# Tuning a minibinder against a TF-B3 domain from Morella rubra

The starting design is a 67-residue minibinder with two helices joined by a loop. Its target is a TF-B3 domain-containing protein from Morella rubra, possibly just one domain of it.

Target: MAEAVNMNLAWGATEKVAGLADNRIYSLGLGHQCPRCLDTPNVKSGPEYLLLEKKLCDNDITESHGIYIRKEDEPKVPKANFPFFDESMQLKAMQFHRGDKYYLRGKGWKKFAREKMLDIGDTVKIFALRCQSCEEIRGCMIKAYKKVNALTFDVHG

Starting binder: NEREERLRRLRARYAFLQRVLAFLRGYLAEPPEGEDDRENHRFIQQLFAQTQAAANRVRAAIRRLQQ

The two are predicted to dock like this:
């Protein structure tokens, strides 16, 4: 039986023990609008819910328009807009732009990049947050991964 | 009992939705910065409306269980 699904997920996710790859249940607080999912705030996410990932290049950091989405990744972008959250479930004011070129952009991206001190060579991953009941996407989670620096490991530990 | 348990869950959800609304309201009080931010600002307005509707449904469910 699943653990408490009514946890305060805005301040902490309910973790499931799943070995090295942990899937988690979150509460979005937004009701789902299908009859099967009314009043079901819980979503699932984890490594298996990866939508896309991007190793940041110079233009992603220095340009004001956000992360450029590569042509081969465009089919992986959801067709509708969904709220973005960081891994602490804080809402981020960012969205996909679907023009001649696709971007992930908005002032929330600039704030997120600053908060995580992101730089060229770091990676961002976008995960789906899917309804626990019907598997429909209801949101996106952005996570940042700092590049590993061999000199850093030698000096700090 | 089951009724008290359901009421507790609904009240917790309502309180959570009110915190989300407060956060979204704080975001919307700031003016948008530039054209891209205006698009995101409109999306957040829609999210606020959806969250308010969800909170209203939870409140109605609570009232139904209290009667």

The binder's first helix rests Phe16 on the target's Ala10, Leu28 and Gly29, and Phe23 on Leu91. Its second helix sets Phe43 and Leu47 against the target's Pro83 and forms salt bridges to Arg105 and Lys107.

All structures and binding effects here are predicted by computer rather than measured in a lab. Each mutant is built on and compared with the best design so far, called the reference.

## Y27M + D37A

The binder's Tyr27 touches the target's Ala93, while Asp37 pairs with Lys107. This mutant is a poorer predicted binder, and its placement is uncertain. Losing the ring, the charge or both could be responsible.

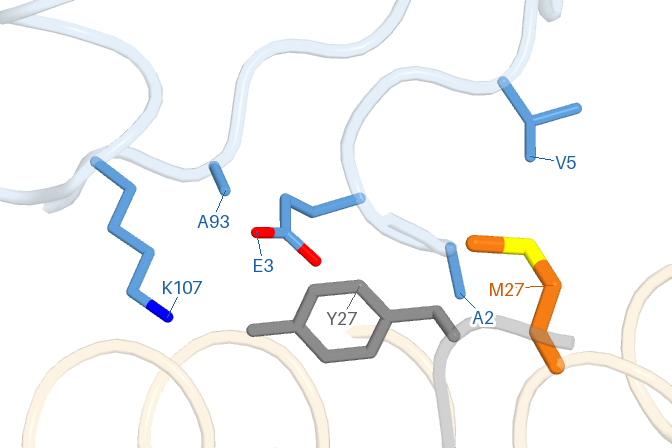
Y27M near the target's Ala93 and Lys107, with the old side chain gray, the new one orange and target residues blue. Each close-up shows one of several predicted models, with close polar atoms joined by dashes; the text goes by what most predictions agree on, which may be fewer bonds.

## D36S + D37E

These binder aspartates form salt bridges with the target's Arg105 and Lys107, respectively. Predicted binding is about unchanged, so the reference stays. The mutant has no reliable pose to explain why.

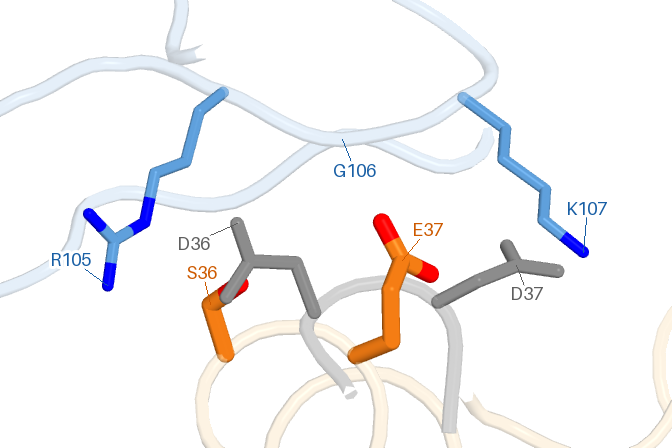
D36S and D37E beside the target's Arg105, Gly106 and Lys107.

## H41D + Q50V + A54L

On the second helix, His41 and Gln50 make no consistent contact, and Ala54 grazes the target's Gly29 and Gly31. The result is a large predicted gain and a new reference.

The binder shifts: Asp41 takes over from Asp37 in pairing with the target's Lys107, Val50 meets Ile25, and Leu54 reaches Trp11. Matching charge at one end of the helix and burying nonpolar surface at the other may both help, though no single change can be credited.

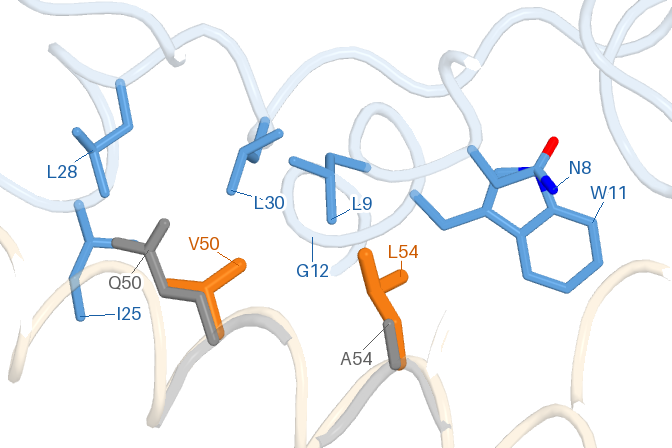
Q50V and A54L near the target's Trp11, Ile25 and Leu30, with the old binder overlaid on the new pose.

## R9S + R13L

In the first helix, Arg9 forms a salt bridge with the target's Asp39, and Arg13 lies against Pro41. The mutant underperforms badly in silico and cannot be placed with confidence. Removing positive charge beside an acidic target loop is a plausible cause.

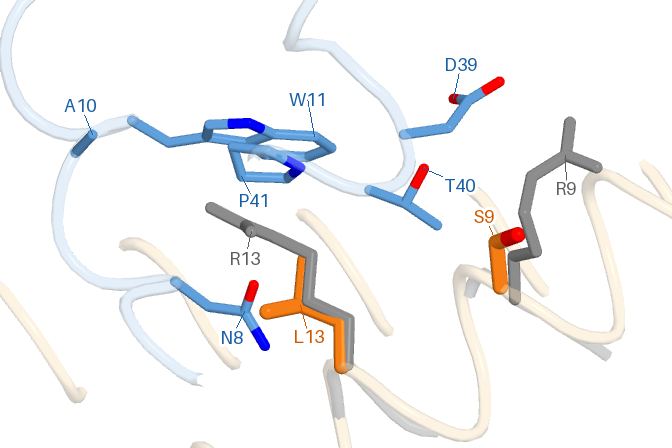
R9S and R13L overlaid on the reference pose, near the target's Asp39 and Pro41.

## R13I

Here Arg9 stays, and only the binder arginine touching the target's Pro41 changes. The predicted loss is again large, with no dependable pose. Since both mutants with a branched hydrophobe here fare badly, position 13 probably needs arginine's reach or charge.

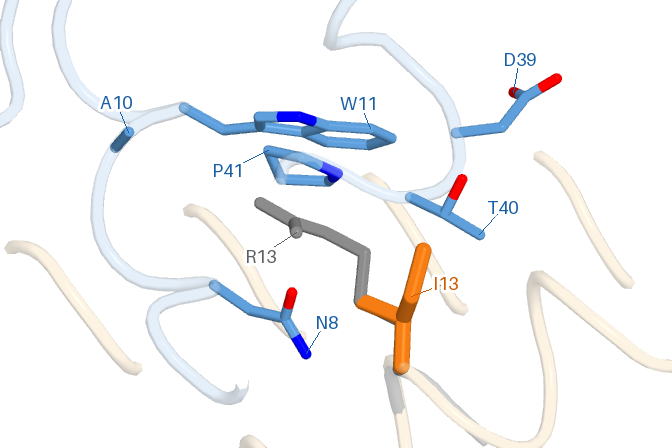
R13I overlaid on the reference pose, near the target's Ala10 and Pro41.

## E33L + F43I + R57Y

The binder's Phe43 sits against the target's Leu28, Asn81 and Gln95. Glu33, in the loop, brushes Lys110, and Arg57 has no regular partner. This is a much poorer predicted binder, with an unresolved pose. Losing the well-packed ring is the natural suspect, but that change is not tested alone.

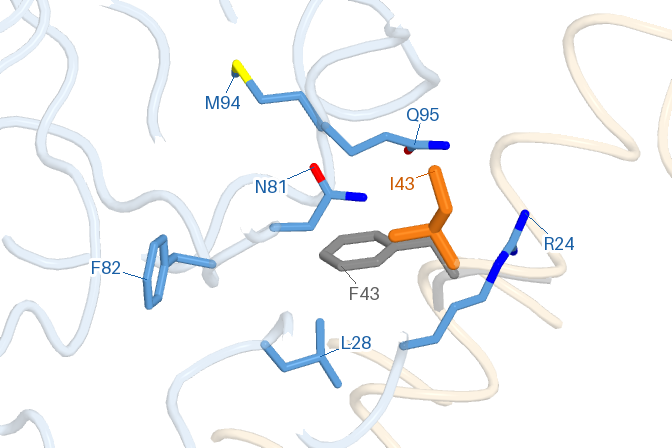
F43I overlaid on the reference pose, among the target's Leu28, Asn81, Phe82 and Gln95.

## I44L

The binder's Ile44 rests on the target's Ala93. Leucine outperforms it in silico and is carried forward.

The Ala93 contact remains, while the binder's Asn40 loses its hydrogen bond to that residue's backbone, so the contacts do not explain the gain. Leucine may simply suit the helix better than β-branched isoleucine.

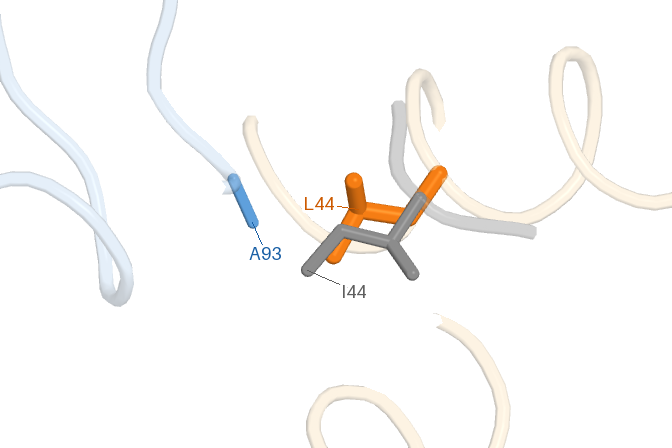
I44L next to the target's Ala93.

## F23N + D36E

The binder's Phe23 covers the target's Gln90 and Leu91, and Asp36 pairs with Arg105. The mutant is a better predicted binder and becomes the reference.

Asn23 hydrogen-bonds to the target's Gln90 while still touching Leu91, and Glu36 keeps the salt bridge. The pose also moves, bringing the binder's Leu17 and Leu54 against Trp11, and Leu47 against Leu91. The gain may come from this reseating as much as from either side chain.

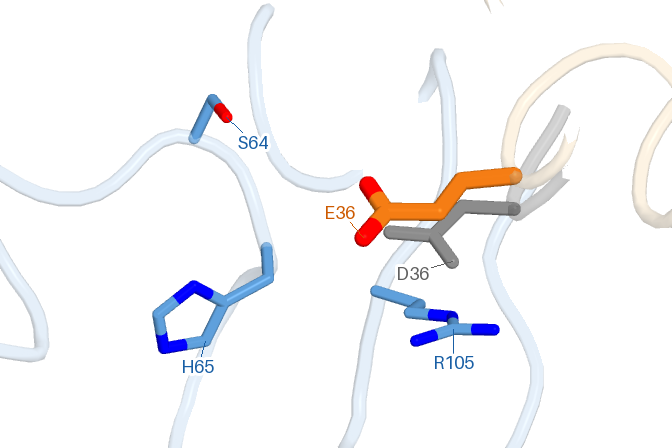
D36E with the target's Ser64, His65 and Arg105.

## N23W + A53W

The binder's Asn23 has its hydrogen bond to the target's Gln90, while Ala53 has no stable contact. Two tryptophans bring no clear predicted change and are not kept.

Trp23 lies on the target's Gln90 and Leu91, and Trp53 only skims Lys16. As the binder shifts, its Leu17 leaves Trp11 and other contacts form, so gains and losses perhaps cancel.

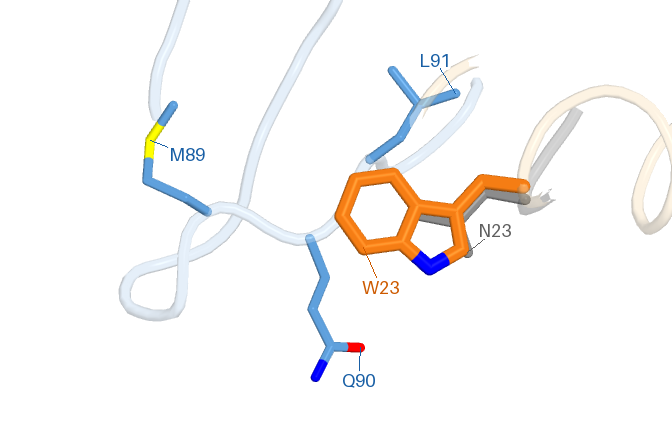
N23W beside the target's Met89, Gln90 and Leu91.

## F16N

The binder's Phe16 now nestles against the target's Trp11, Phe85 and Met89. Asparagine performs about equally in silico, leaving the reference in place.

In a shifted pose, Asn16 hydrogen-bonds to the backbone of the target's Ser27 and Gly29. These polar contacts may compensate for the lost aromatic packing.

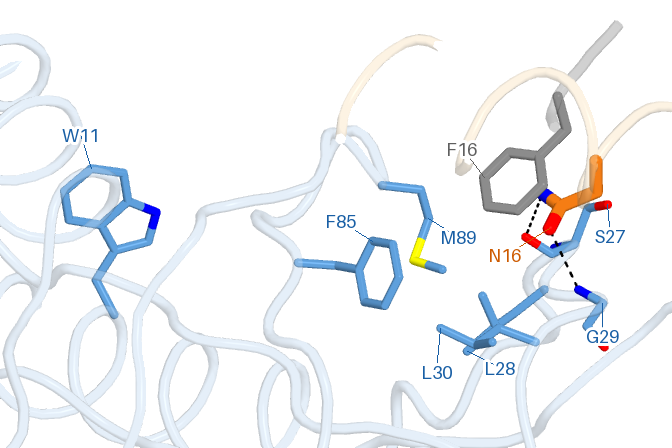
F16N among the target's Trp11, Ser27, Gly29, Phe85 and Met89.

## E39S

The binder's Glu39 hydrogen-bonds to the target's His97 and forms a salt bridge with Arg105. Shortening it gives a predicted loss. The pose moves, and Ser39 makes only glancing contact with the target's Gln95. Serine is probably too short to reach either former partner.

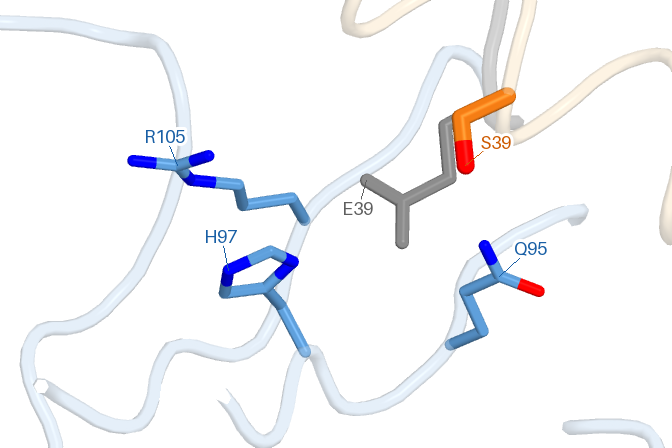
E39S near the target's Gln95, His97 and Arg105.

## R6K + L17E + R57L

The binder's Arg6 pairs with the target's Asp39, Leu17 touches Trp11, and Arg57 has no lasting contact. Predicted binding holds level, and the changes are dropped.

After a shift, Lys6 touches the target's Asp39 without a salt bridge, Glu17 finds no steady partner, and Leu57 grazes Val17. The lost contacts appear dispensable, at least in this combination.

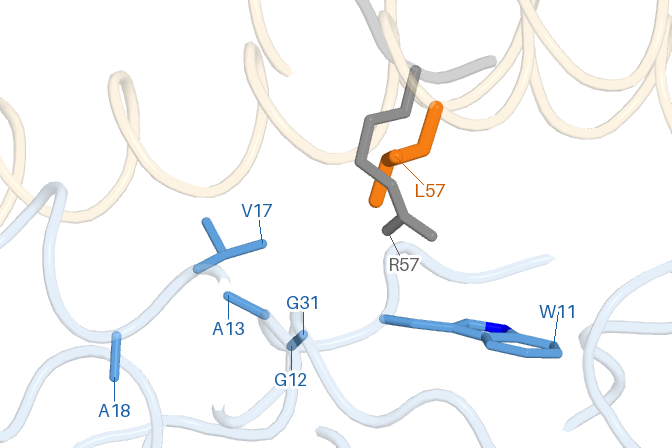
R57L near the target's Ala13, Val17 and Ala18.

## E36D + L44Q + V58Y

The binder's Glu36 pairs with the target's Arg105, Leu44 rests on Ala93, and Val58 makes no consistent contact. This mutant outperforms the reference in silico and replaces it.

Asp36 keeps the salt bridge and adds a hydrogen bond to the target's Tyr103. Gln44 still touches Ala93, and Tyr58 brushes Ala10 and Ala13. In the adjusted pose, the binder's Asn40 regains its bond to the Ala93 backbone, while Glu39 loses its bond to His97. A better-fitting polar network is plausible, but the changes cannot be separated.

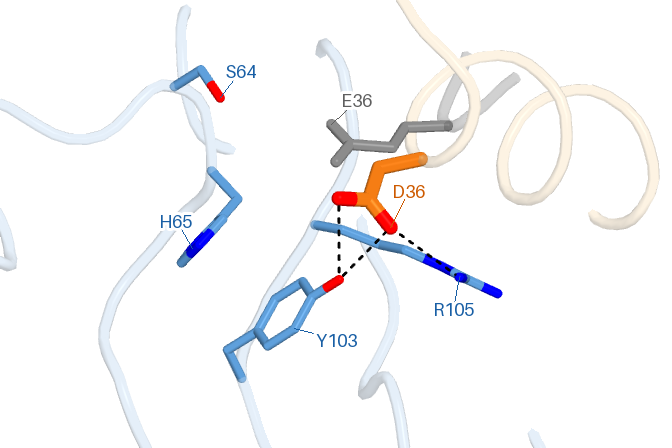
E36D with the target's His65, Tyr103 and Arg105.

## N23H

The binder's Asn23 bonds to the target's Gln90 and touches Leu91. Histidine is neither a predicted gain nor a loss, so asparagine stays. His23 contacts both residues without the hydrogen bond, suggesting, as tryptophan does, that packing can serve instead.

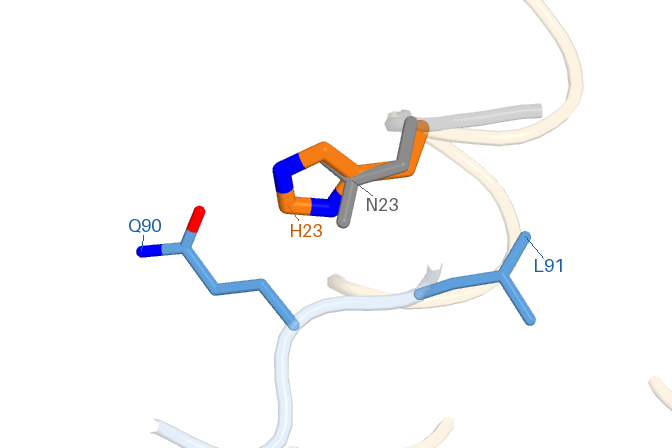
N23H beside the target's Gln90 and Leu91.

## E39Q

In this reference, the binder's Glu39 simply lies along the target's Arg105. Removing its charge makes no real difference in silico, and glutamate is retained. Gln39 makes the same contact. Taken with the serine result, this suggests length matters more than charge, although the surrounding pose differs.

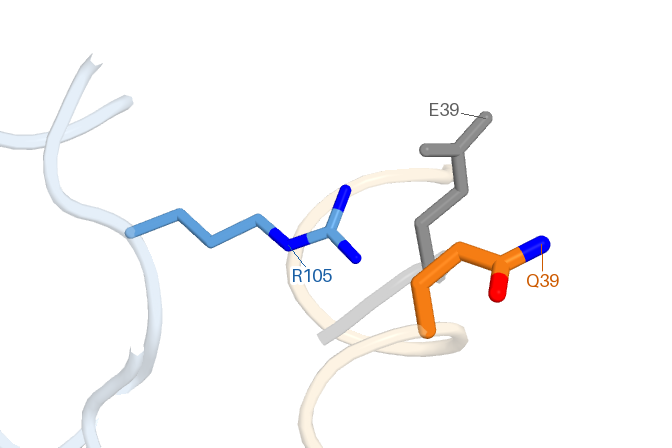
E39Q against the target's Arg105.

## L17Q + D36E + Q46N

The binder's Leu17 touches the target's Trp11, Asp36 engages Tyr103 and Arg105, and Gln46 skims Leu28. The mutant ties in silico and is set aside.

With the pose shifted, Gln17 bonds to the backbone of the target's Leu28, and Asn46 has no steady contact. Glu36 keeps Arg105 but loses Tyr103, so that hydrogen bond seems replaceable.

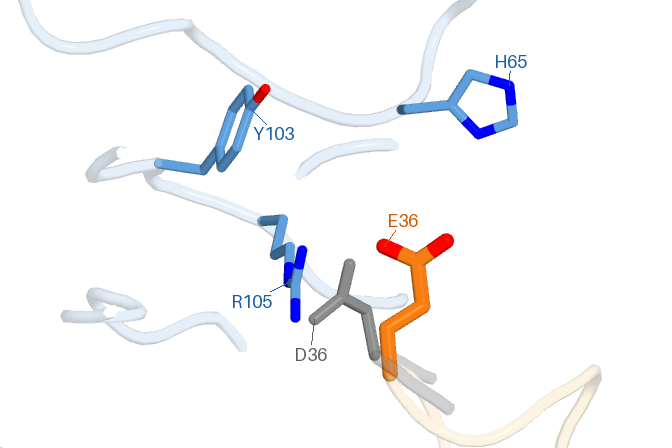
D36E near the target's His65, Tyr103 and Arg105.

## D36H + D37Y + Y58W

The binder's Asp36 engages the target's Tyr103 and Arg105, while Asp37 touches Lys107 and pairs with Lys110. Tyr58 lightly contacts Ala10 and Ala13. The predicted loss is large, and the reference stands.

The binder moves. His36 bonds to the target's Arg105 only through backbone, Tyr37 leans on that arginine, and Trp58 grazes Leu38. The aspartates' salt bridges vanish, along with the binder's Asn40 bonds to Ala93 and Gln95. Stripping acids from a basic patch is the likeliest explanation.

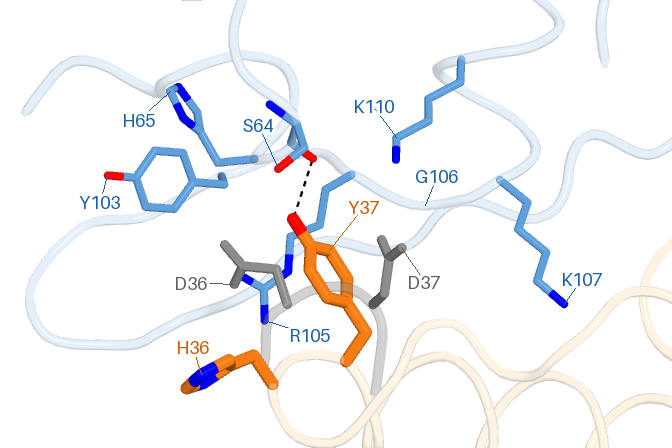
D36H and D37Y near the target's Tyr103, Arg105, Lys107 and Lys110.

## The resulting design

The best design is the one produced by E36D + L44Q + V58Y. Relative to the start, it carries F23N + H41D + I44Q + Q50V + A54L + V58Y. It is a far better predicted binder, with a confidently modelled interface.

Final binder: NEREERLRRLRARYAFLQRVLANLRGYLAEPPEGEDDRENDRFQQQLFAVTQALANRYRAAIRRLQQ

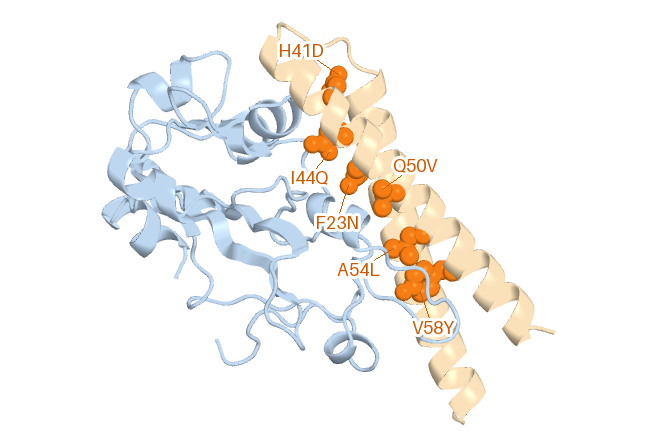
The final complex, with the target pale blue, the binder pale orange and side chains that differ from the start as orange spheres.

## What this target wants

The predictions favor acidic residues at binder positions 36, 37 and 41, facing the target's Arg105, Lys110 and Lys107. Either aspartate or glutamate serves at 36. Nearby, they favor a long polar side chain at 39, while Asn40 ties the binder to the target's Ala93 and Gln95.

Nonpolar contacts carry much of the remaining modelled interface. The binder's Tyr27 sits by the target's Leu91 and Ala93, and Phe43, Leu47 and Val50 cover the surface around Ile25, Leu28, Leu30 and Pro83. Leu54 belongs to the largest predicted gain, though it is never tested alone. Binder positions 16, 17 and 23 accept both polar and nonpolar side chains, and 44 works with leucine or glutamine.

The predictions argue most directly against a branched hydrophobe in place of the binder's Arg13 and against serine at 39. Evidence from combined changes also discourages replacing Tyr27 or Phe43, or trading both acids at 36 and 37 for bulky rings.